Scientist: The target is a DUF542 domain-containing protein: MTTATQSIREIVSSQPTAAAVLQRFDIDVCAQANESLNEACAHLQLSIEQVMEKLEDGAGMQDGARRANPSEFTPSRLIQHIVRVHHKNVRQELPQLVEMAHAIADKHSERAPELRKVELLVAELHAEMCEHLRKEEHVLFPYIAQVDEAPLLAFRPPQQCFSQVGQPVFVMVQEHERALLMLTELRQLTNDFKPPVWACAGFAALYEGMRGFATNLEEHIRLENDVLFPQAIAMEAELMQPGLVQAGAQ

The starting nanobody, numbered sequentially along its chain, is: EVQLLESGGGEVQPGGSLRLSCAASGFTEDVVFSSWYRQAPGKQREWVSTIFANGNTKYAESVKGRFTISRDNAKNTLYLQMSSLRAEDTAVYYCAKMVVVRDPSFGPFRLEMYWGQGTLVTVKP

In silico complex, binder last:
């Protein structure tokens, strides 16, 4: 499809998705448009073979970076994804939304009195999520990772211990339901995060920030409830079965 | 077919006792935990008590010391012993069970909650 002797302009013109691939390698498709792929890769000290491989992948790469499906990860890999993507998002975005909600409520609450309730809900959500994440990251997720790794480490749980993961999962699922109810109330108060026509840029930015946070939190909860927790429970149950070669001593 | 059938509800005077039962049938999957919920008229359903596969129990604060969850695995039956009943305990009581489902159509595993139809408990004023 593409050759090392084609110009960047020719490659981008013939493959509309190629611009995104080349930009990931720091090839400036406007400034280097007349360079051949050979010249652009040499200039940037890139392996042309790796770049061509990614261009070839790009033909099937409509949202290819998003085609990695976390629902198919092992529990340990899924934990890494949840922590790096979703728990990070909570820690980065939610404190900023608390500050923004306070500032916007101070400025506009006489005209939009619902903003005081929005402020309180965002602060409550922040406090509850901080504790929720701590419990997951320091207690539950390390245990799930041990269960996932047990066949490789000859792990043998104590006799008569049949479902120890079920109790923290029960608690986490209840906390997830509460968080989703708070998001539902936020949507009701804000008319689905639609600012009034008179709203200043800061007001609109608060609502857009809350919308993005809600979408991220909903996927976060889905991955835990529907993917991680069921696998953890099933794997723990398999480790407790008598007579399986679970010890892996050899 | 999975079924949960509650029984044992009825009218009782304040301070009285009742024992609810929940007969389970058709379960072929591993049960993670079994719970009682209740719903008073005009209110949202609230959690009451849970017993886990390992036998551990938890209770809502409003019922601690008055209610006891138990089970008989041979009869496939969940119980809720209620004592020192109060007017605020008036509700429809639901049995629920959380299971791990192994269905190739939906991937390797998922959690599913099954619910009974409920049994009414009325504590007279």
């Amino acid at each position: 499809m593409t050759t090392a002797t084609q110009s960047i302009r020719e490659i981008v013109s013939s493959q509309p998705t190629a611009a995104a691939v080349l930009q990931r390698f720091d090839i400036d498709v406007c400034a280097q448009a007349n360079e051949s792929l050979n010249e652009a890769c040499a200039h940037l000290q890139l392996s042309i073979e790796q770049v061509m491989e990614k261009l070839e992948d790009g033909a099937g790469m409509q949202d290819g970076a998003r085609r990695a499906n976390p629902s198919e990860f092992t529990p340990s890999r899924l934990i890494q994804h949840i922590v790096r993507v979703h728990h990070k998002n909570v820690r980065q975005e939610l404190p900023q939304l608390v500050e923004m909600a306070h500032a916007i409520a101070d400025k506009h609450s006489e005209r939009a009195p619902e903003l005081r309730k929005v402020e309180l809900l965002v602060a409550e959500l922040h406090a509850e999520m901080c504790e929720h994440l701590r419990k997951e990251e320091h207690v539950l997720f390390p245990y799930i990772a041990q269960v996932d790794e047990a066949p490789l480490l000859a792990f043998r749980p104590p006799q008569q211990c049949f479902s120890q993961v079920g109790q923290p999962v029960f608690v986490m699922v209840q906390e997830h339901e509460r968080a989703l109810l708070m998001l539902t109330e936020l949507r009701q108060l804000t008319n689905d995060f639609k600012p009034p026509v008179w709203a200043c840029a800061g007001f609109a930015a608060l609502y857009e920030g809350m919308r993005g946070f809600a979408t991220n939190l909903e996927e976060h909860i889905r991955l835990e409830n529907d993917v991680l927790f069921p696998q953890a429970i099933a794997m723990e149950a398999e480790l407790m079965q008598p007579g399986l070669v679970q010890a892996g001593a050899q | 077919e999975v079924q949960l059938l509650e029984s044992g509800g009825g009218e009782v005077q304040p301070g009285g006792s009742l024992r609810l039962s929940c007969a389970a049938s058709g379960f072929t999957e591993d049960v993670v935990f079994s719970s009682w919920y209740r719903q008073a008229p005009g209110k949202q359903r609230e959690w009451v008590s849970t017993i886990f596969a390992n036998g551990n129990t938890k209770y809502a604060e409003s019922v601690k010391g008055r209610f006891t969850i138990s089970r008989d695995n041979a009869k496939n039956t969940l119980y809720l012993q209620m004592s020192s009943l109060r007017a605020e305990d008036t509700a429809v009581y639901y049995c629920a069970k959380m299971v791990v489902v192994r269905d190739p159509s939906f991937g390797p595993f998922r959690l599913e909650m099954y619910w009974g139809q409920g049994t009414l408990v009325t504590v007279k004023p």

Colleague: Every structure and outcome here is a computed prediction, unconfirmed by experiment.

Scientist: The binder's F52, in CDR2, rests against target G166, Q167 and F170. Does the F52→S mutant bind more or less avidly than the start?

Colleague: Far less avidly, by prediction, so the start remains our reference. No reliable bound arrangement emerges. Small, polar serine probably cannot cover the helix surface that the ring did.

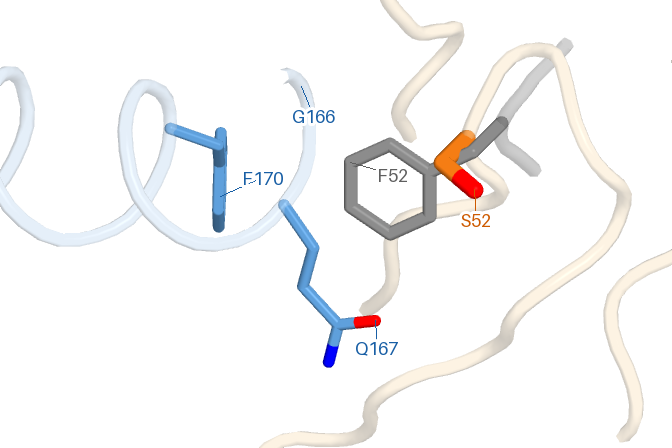
F52→S beside target G166, Q167 and F170, with the old side chain gray, the new one orange and target residues blue. Each close-up shows one of several predicted models, with close polar atoms joined by dashes; the text counts only contacts that most of the models share.

Scientist: In CDR1, D30 only grazes target A237. What is the expected outcome of D30→L?

Colleague: Binding is likely much improved, and this becomes the reference. Leucine settles against target L244 and V245, and binder F109 also reaches V245. A hydrophobic side chain presumably suits this greasy stretch of loop better than a carboxylate.

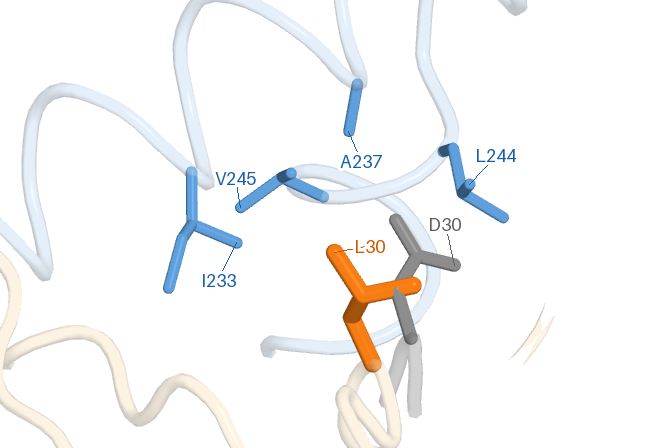
D30→L with target I233, A237, L244 and V245.

Scientist: Binder F52 covers target G166, Q167 and F170, while F109 in CDR3 meets P230, A234 and V245. Can I order F52→L + F109→Y without losing binding?

Colleague: No, predicted binding drops sharply, so neither edit is kept. Leucine loses target G166, tyrosine adds Q231, and binder L111 loses target I233. The missing ring at 52 may be responsible, but this mutant cannot separate the edits.

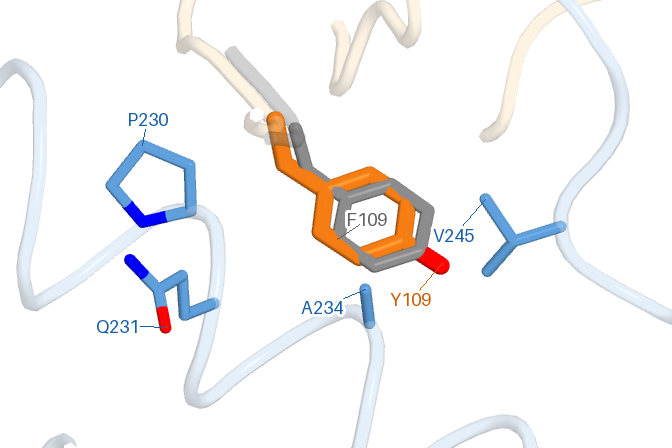
F109→Y with target P230, Q231, A234 and V245.

Scientist: What's F52→Y likely to do at that same G166, Q167 and F170 patch of the target?

Colleague: Greatly diminish predicted binding, so F52 stays. The complex is too uncertain to read contacts from. Tyrosine adds only a hydroxyl, which suggests the site lacks room or a partner for it.

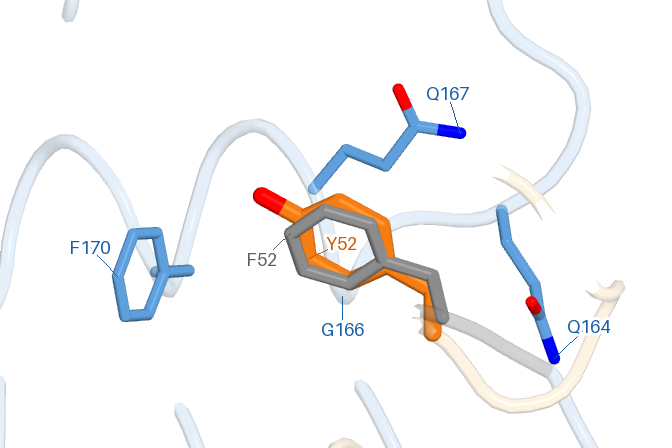
F52→Y with target Q164, G166, Q167 and F170.

Scientist: F33 in CDR1 touches target F170, and binder F109 still meets P230, A234 and V245. Does F33→W + F109→Y favour or disfavour binding?

Colleague: It favours binding in the prediction, and both edits enter the reference. Tryptophan spans target G166, V169 and F170, while tyrosine keeps P230 and A234 but loses V245. The larger indole plausibly covers more helix, though neither edit can take the credit alone.

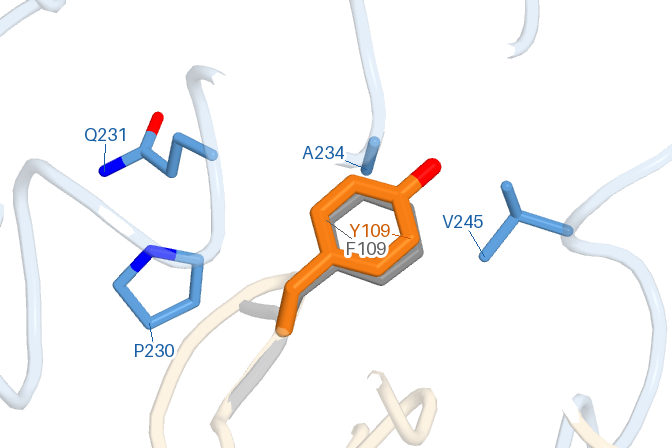
F109→Y with target P230, Q231, A234 and V245.

Scientist: Together, binder W33 and F52 cover target G166, Q167, V169 and F170. How does binding shift, if at all, with W33→K + F52→V?

Colleague: Computed binding shifts steeply downward, and the reference stands. The binder finds no convincing placement. Trading two rings for a charged chain and a short branched one probably dismantles a hydrophobic cluster.

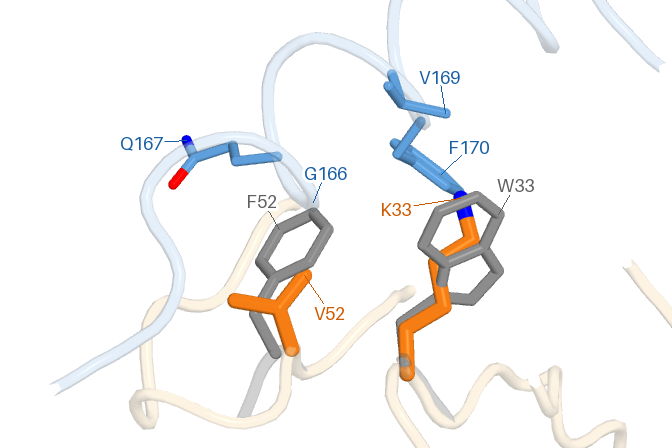
W33→K + F52→V laid onto the earlier pose, with target G166, Q167, V169 and F170.

Scientist: Binder Y109 lies against target P230 and A234. Does the Y109→I mutant bind more or less avidly?

Colleague: About equally, as modelled, so tyrosine stays. Isoleucine keeps only P230. Binder W47 and P108 lose target Q174 and Q231 respectively, while the backbone of binder N54 gains a hydrogen bond to target Q164. These changes may offset one another, and a ring seems optional at 109.

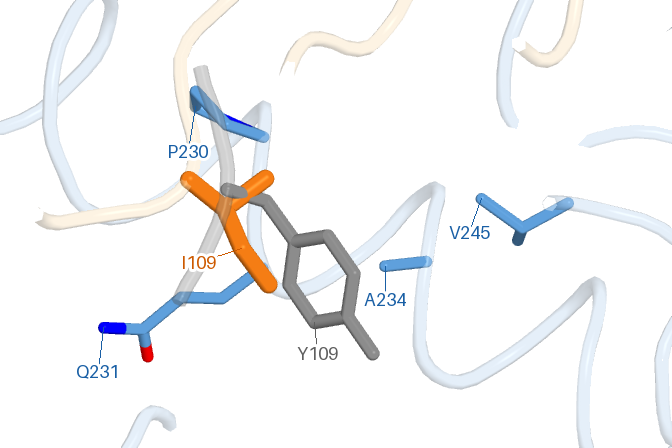
Y109→I with target P230, Q231, A234 and V245.

Scientist: T28 in CDR1 has no lasting contact with the target. What should I expect from T28→D?

Colleague: Binding is expected to be comparable, and the edit is not carried forward. Aspartate finds no steady partner either, which may be why the added charge matters little.

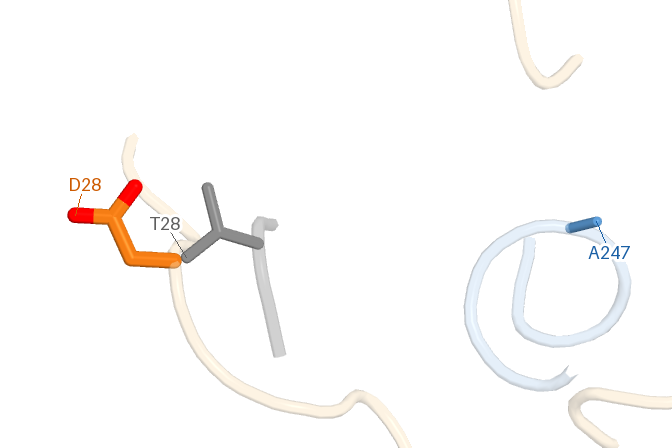
T28→D with target A247.

Scientist: Its neighbour E29 also lacks a consistent target contact. Can I order E29→S without worrying?

Colleague: Yes, predicted binding improves, making this the reference. Serine nestles against target Q246 and hydrogen-bonds to its backbone. Binder L30 gains a backbone-to-backbone hydrogen bond with target L244, and binder K58 and V100 pick up target V171 and V245 respectively. The smaller side chain may let the target's loop lie closer.

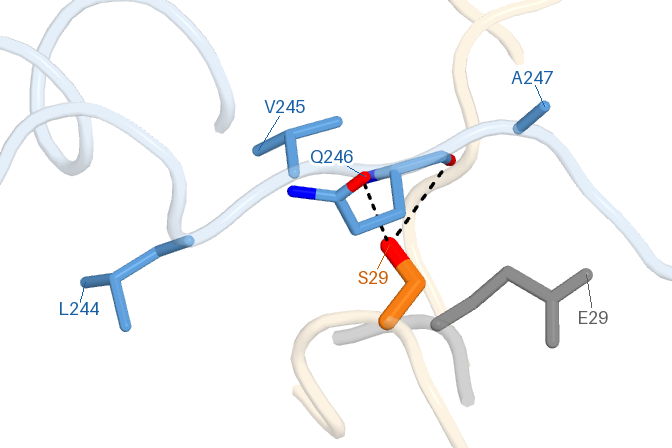
E29→S with target L244, V245, Q246 and A247.

Scientist: Binder W33 spans target G166, V169 and F170. What's W33→T likely to do?

Colleague: Severely weaken modelled binding, so tryptophan stays. The binder docks differently, with threonine just brushing target A234 and E238. The broad ring probably helps anchor the original orientation.

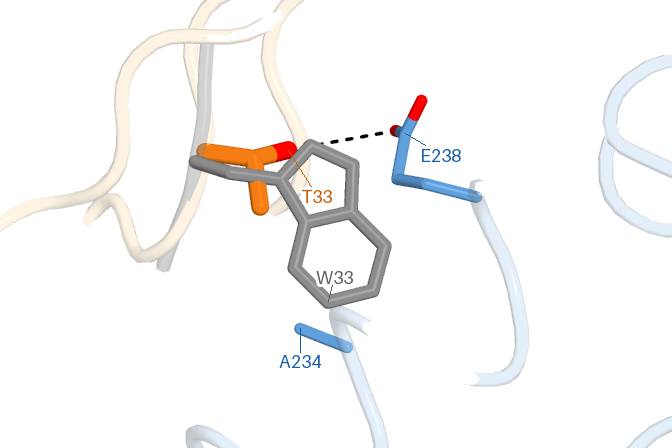
W33→T with target A234 and E238, the old binder laid onto the new pose.

Scientist: Does F52→H, at the binder position facing target G166, Q167 and F170, favour or disfavour binding?

Colleague: It is predicted to disfavour binding strongly, leaving the reference unchanged. No dependable pose appears. Histidine is aromatic but smaller and more polar, so this site seems to need phenylalanine's hydrophobicity as well as its shape.

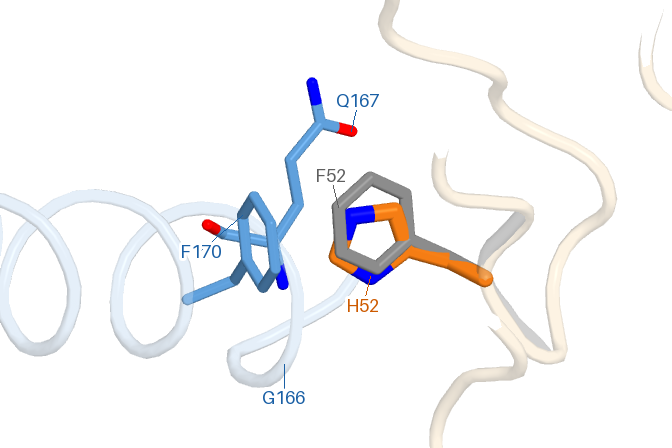
F52→H laid onto the earlier pose, with target G166, Q167 and F170.

Scientist: Binder S29 holds target Q246. R102 in CDR3 forms a salt bridge with target E238 and hydrogen bonds with the backbones of V245 and Q246. How does binding shift, if at all, with S29→I + R102→I?

Colleague: Far downward, by prediction, and both edits are dropped. The binder's placement becomes uncertain. Isoleucine's side chain offers neither hydrogen bonds nor charge, so lost polar links are a likely cause, though either edit could dominate.

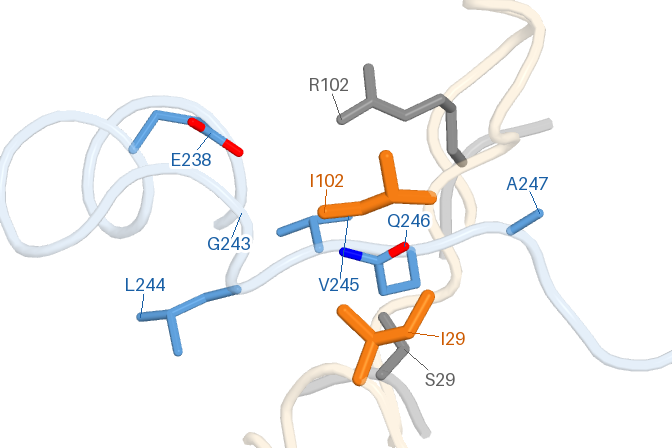
S29→I + R102→I laid onto the earlier pose, with target E238 and G243 through A247.

Scientist: In CDR3, V100 contacts target I233, A234 and V245, and V101 contacts A247 and G248. Does V100→A + V101→I bind more or less avidly?

Colleague: Less avidly, as computed, so both valines stay. Alanine only skims target I233 and V245, and isoleucine scarcely reaches A249. Binder S29 lets go of target Q246, and binder L30 loses its backbone bond to L244. Together, the edits may leave the target's loop less well supported.

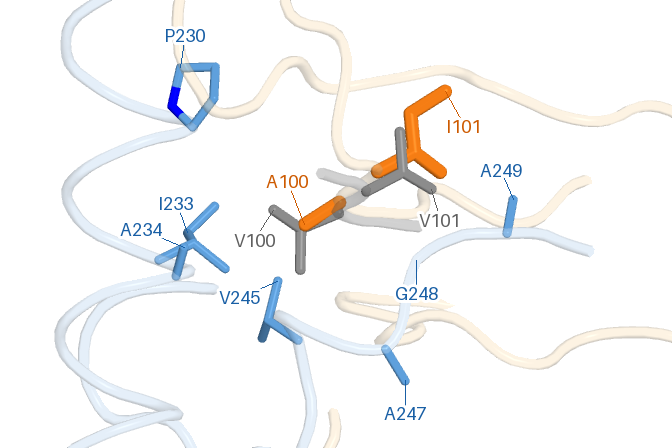
V100→A + V101→I with target P230, I233, A234, V245 and A247 through A249.

Scientist: A53 in CDR2 makes no stable target contact. What is the expected outcome of A53→Q?

Colleague: Likely comparable to the reference, which is retained. Glutamine hydrogen-bonds to the backbone of target S163, and binder N54 meets target F162. The new bond may only repay the cost of displacing water and ordering a flexible side chain.

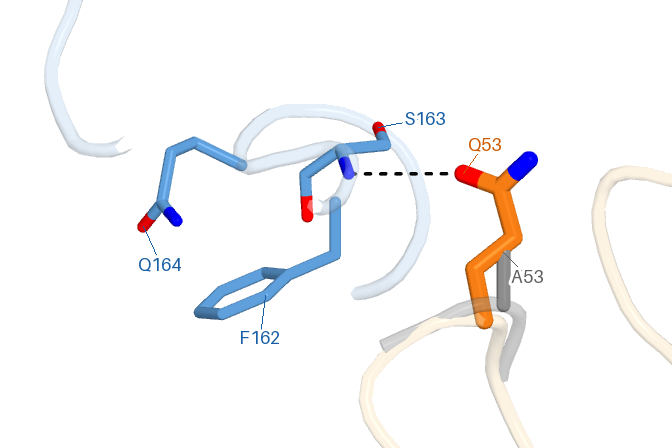
A53→Q with target F162, S163 and Q164.

Scientist: Which design ranks best overall?

Colleague: The one carrying E29→S + D30→L + F33→W + F109→Y, which has a confidently modelled interface and is predicted to bind far better than the start: EVQLLESGGGEVQPGGSLRLSCAASGFTSLVVWSSWYRQAPGKQREWVSTIFANGNTKYAESVKGRFTISRDNAKNTLYLQMSSLRAEDTAVYYCAKMVVVRDPSFGPYRLEMYWGQGTLVTVKP

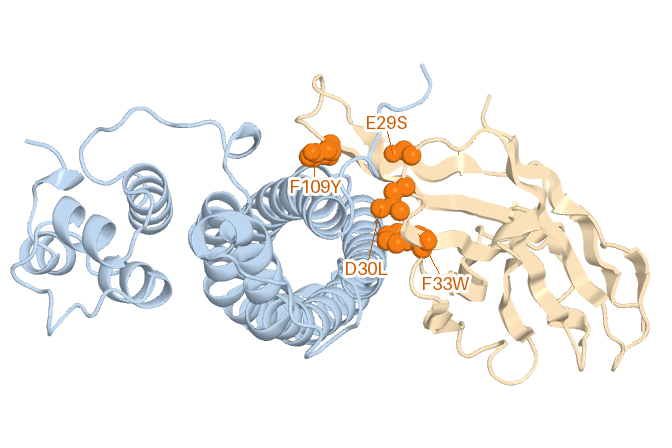
The final complex, with the target pale blue, the binder pale orange and side chains that differ from the start as orange spheres.

Scientist: So what does this target want from a binder?

Colleague: The predictions favour aromatic cover for the target helix around G166 and F170, supplied by binder W33 and F52. Avoid threonine at 33, and serine, histidine or even tyrosine at 52.

Along the target's loop from L244 to G248, they favour a small hydrogen-bonding residue at binder position 29 and a hydrophobic one at 30, rather than acids. They also support keeping binder V100 and V101 for packing and R102 opposite target E238, although that evidence comes only from paired edits.

Near target P230, binder position 109 accepts tyrosine or isoleucine. Little is expected from adding charge at binder position 28 or a hydrogen bond at 53. The better-ranked designs cover the target's helices while holding its loop close.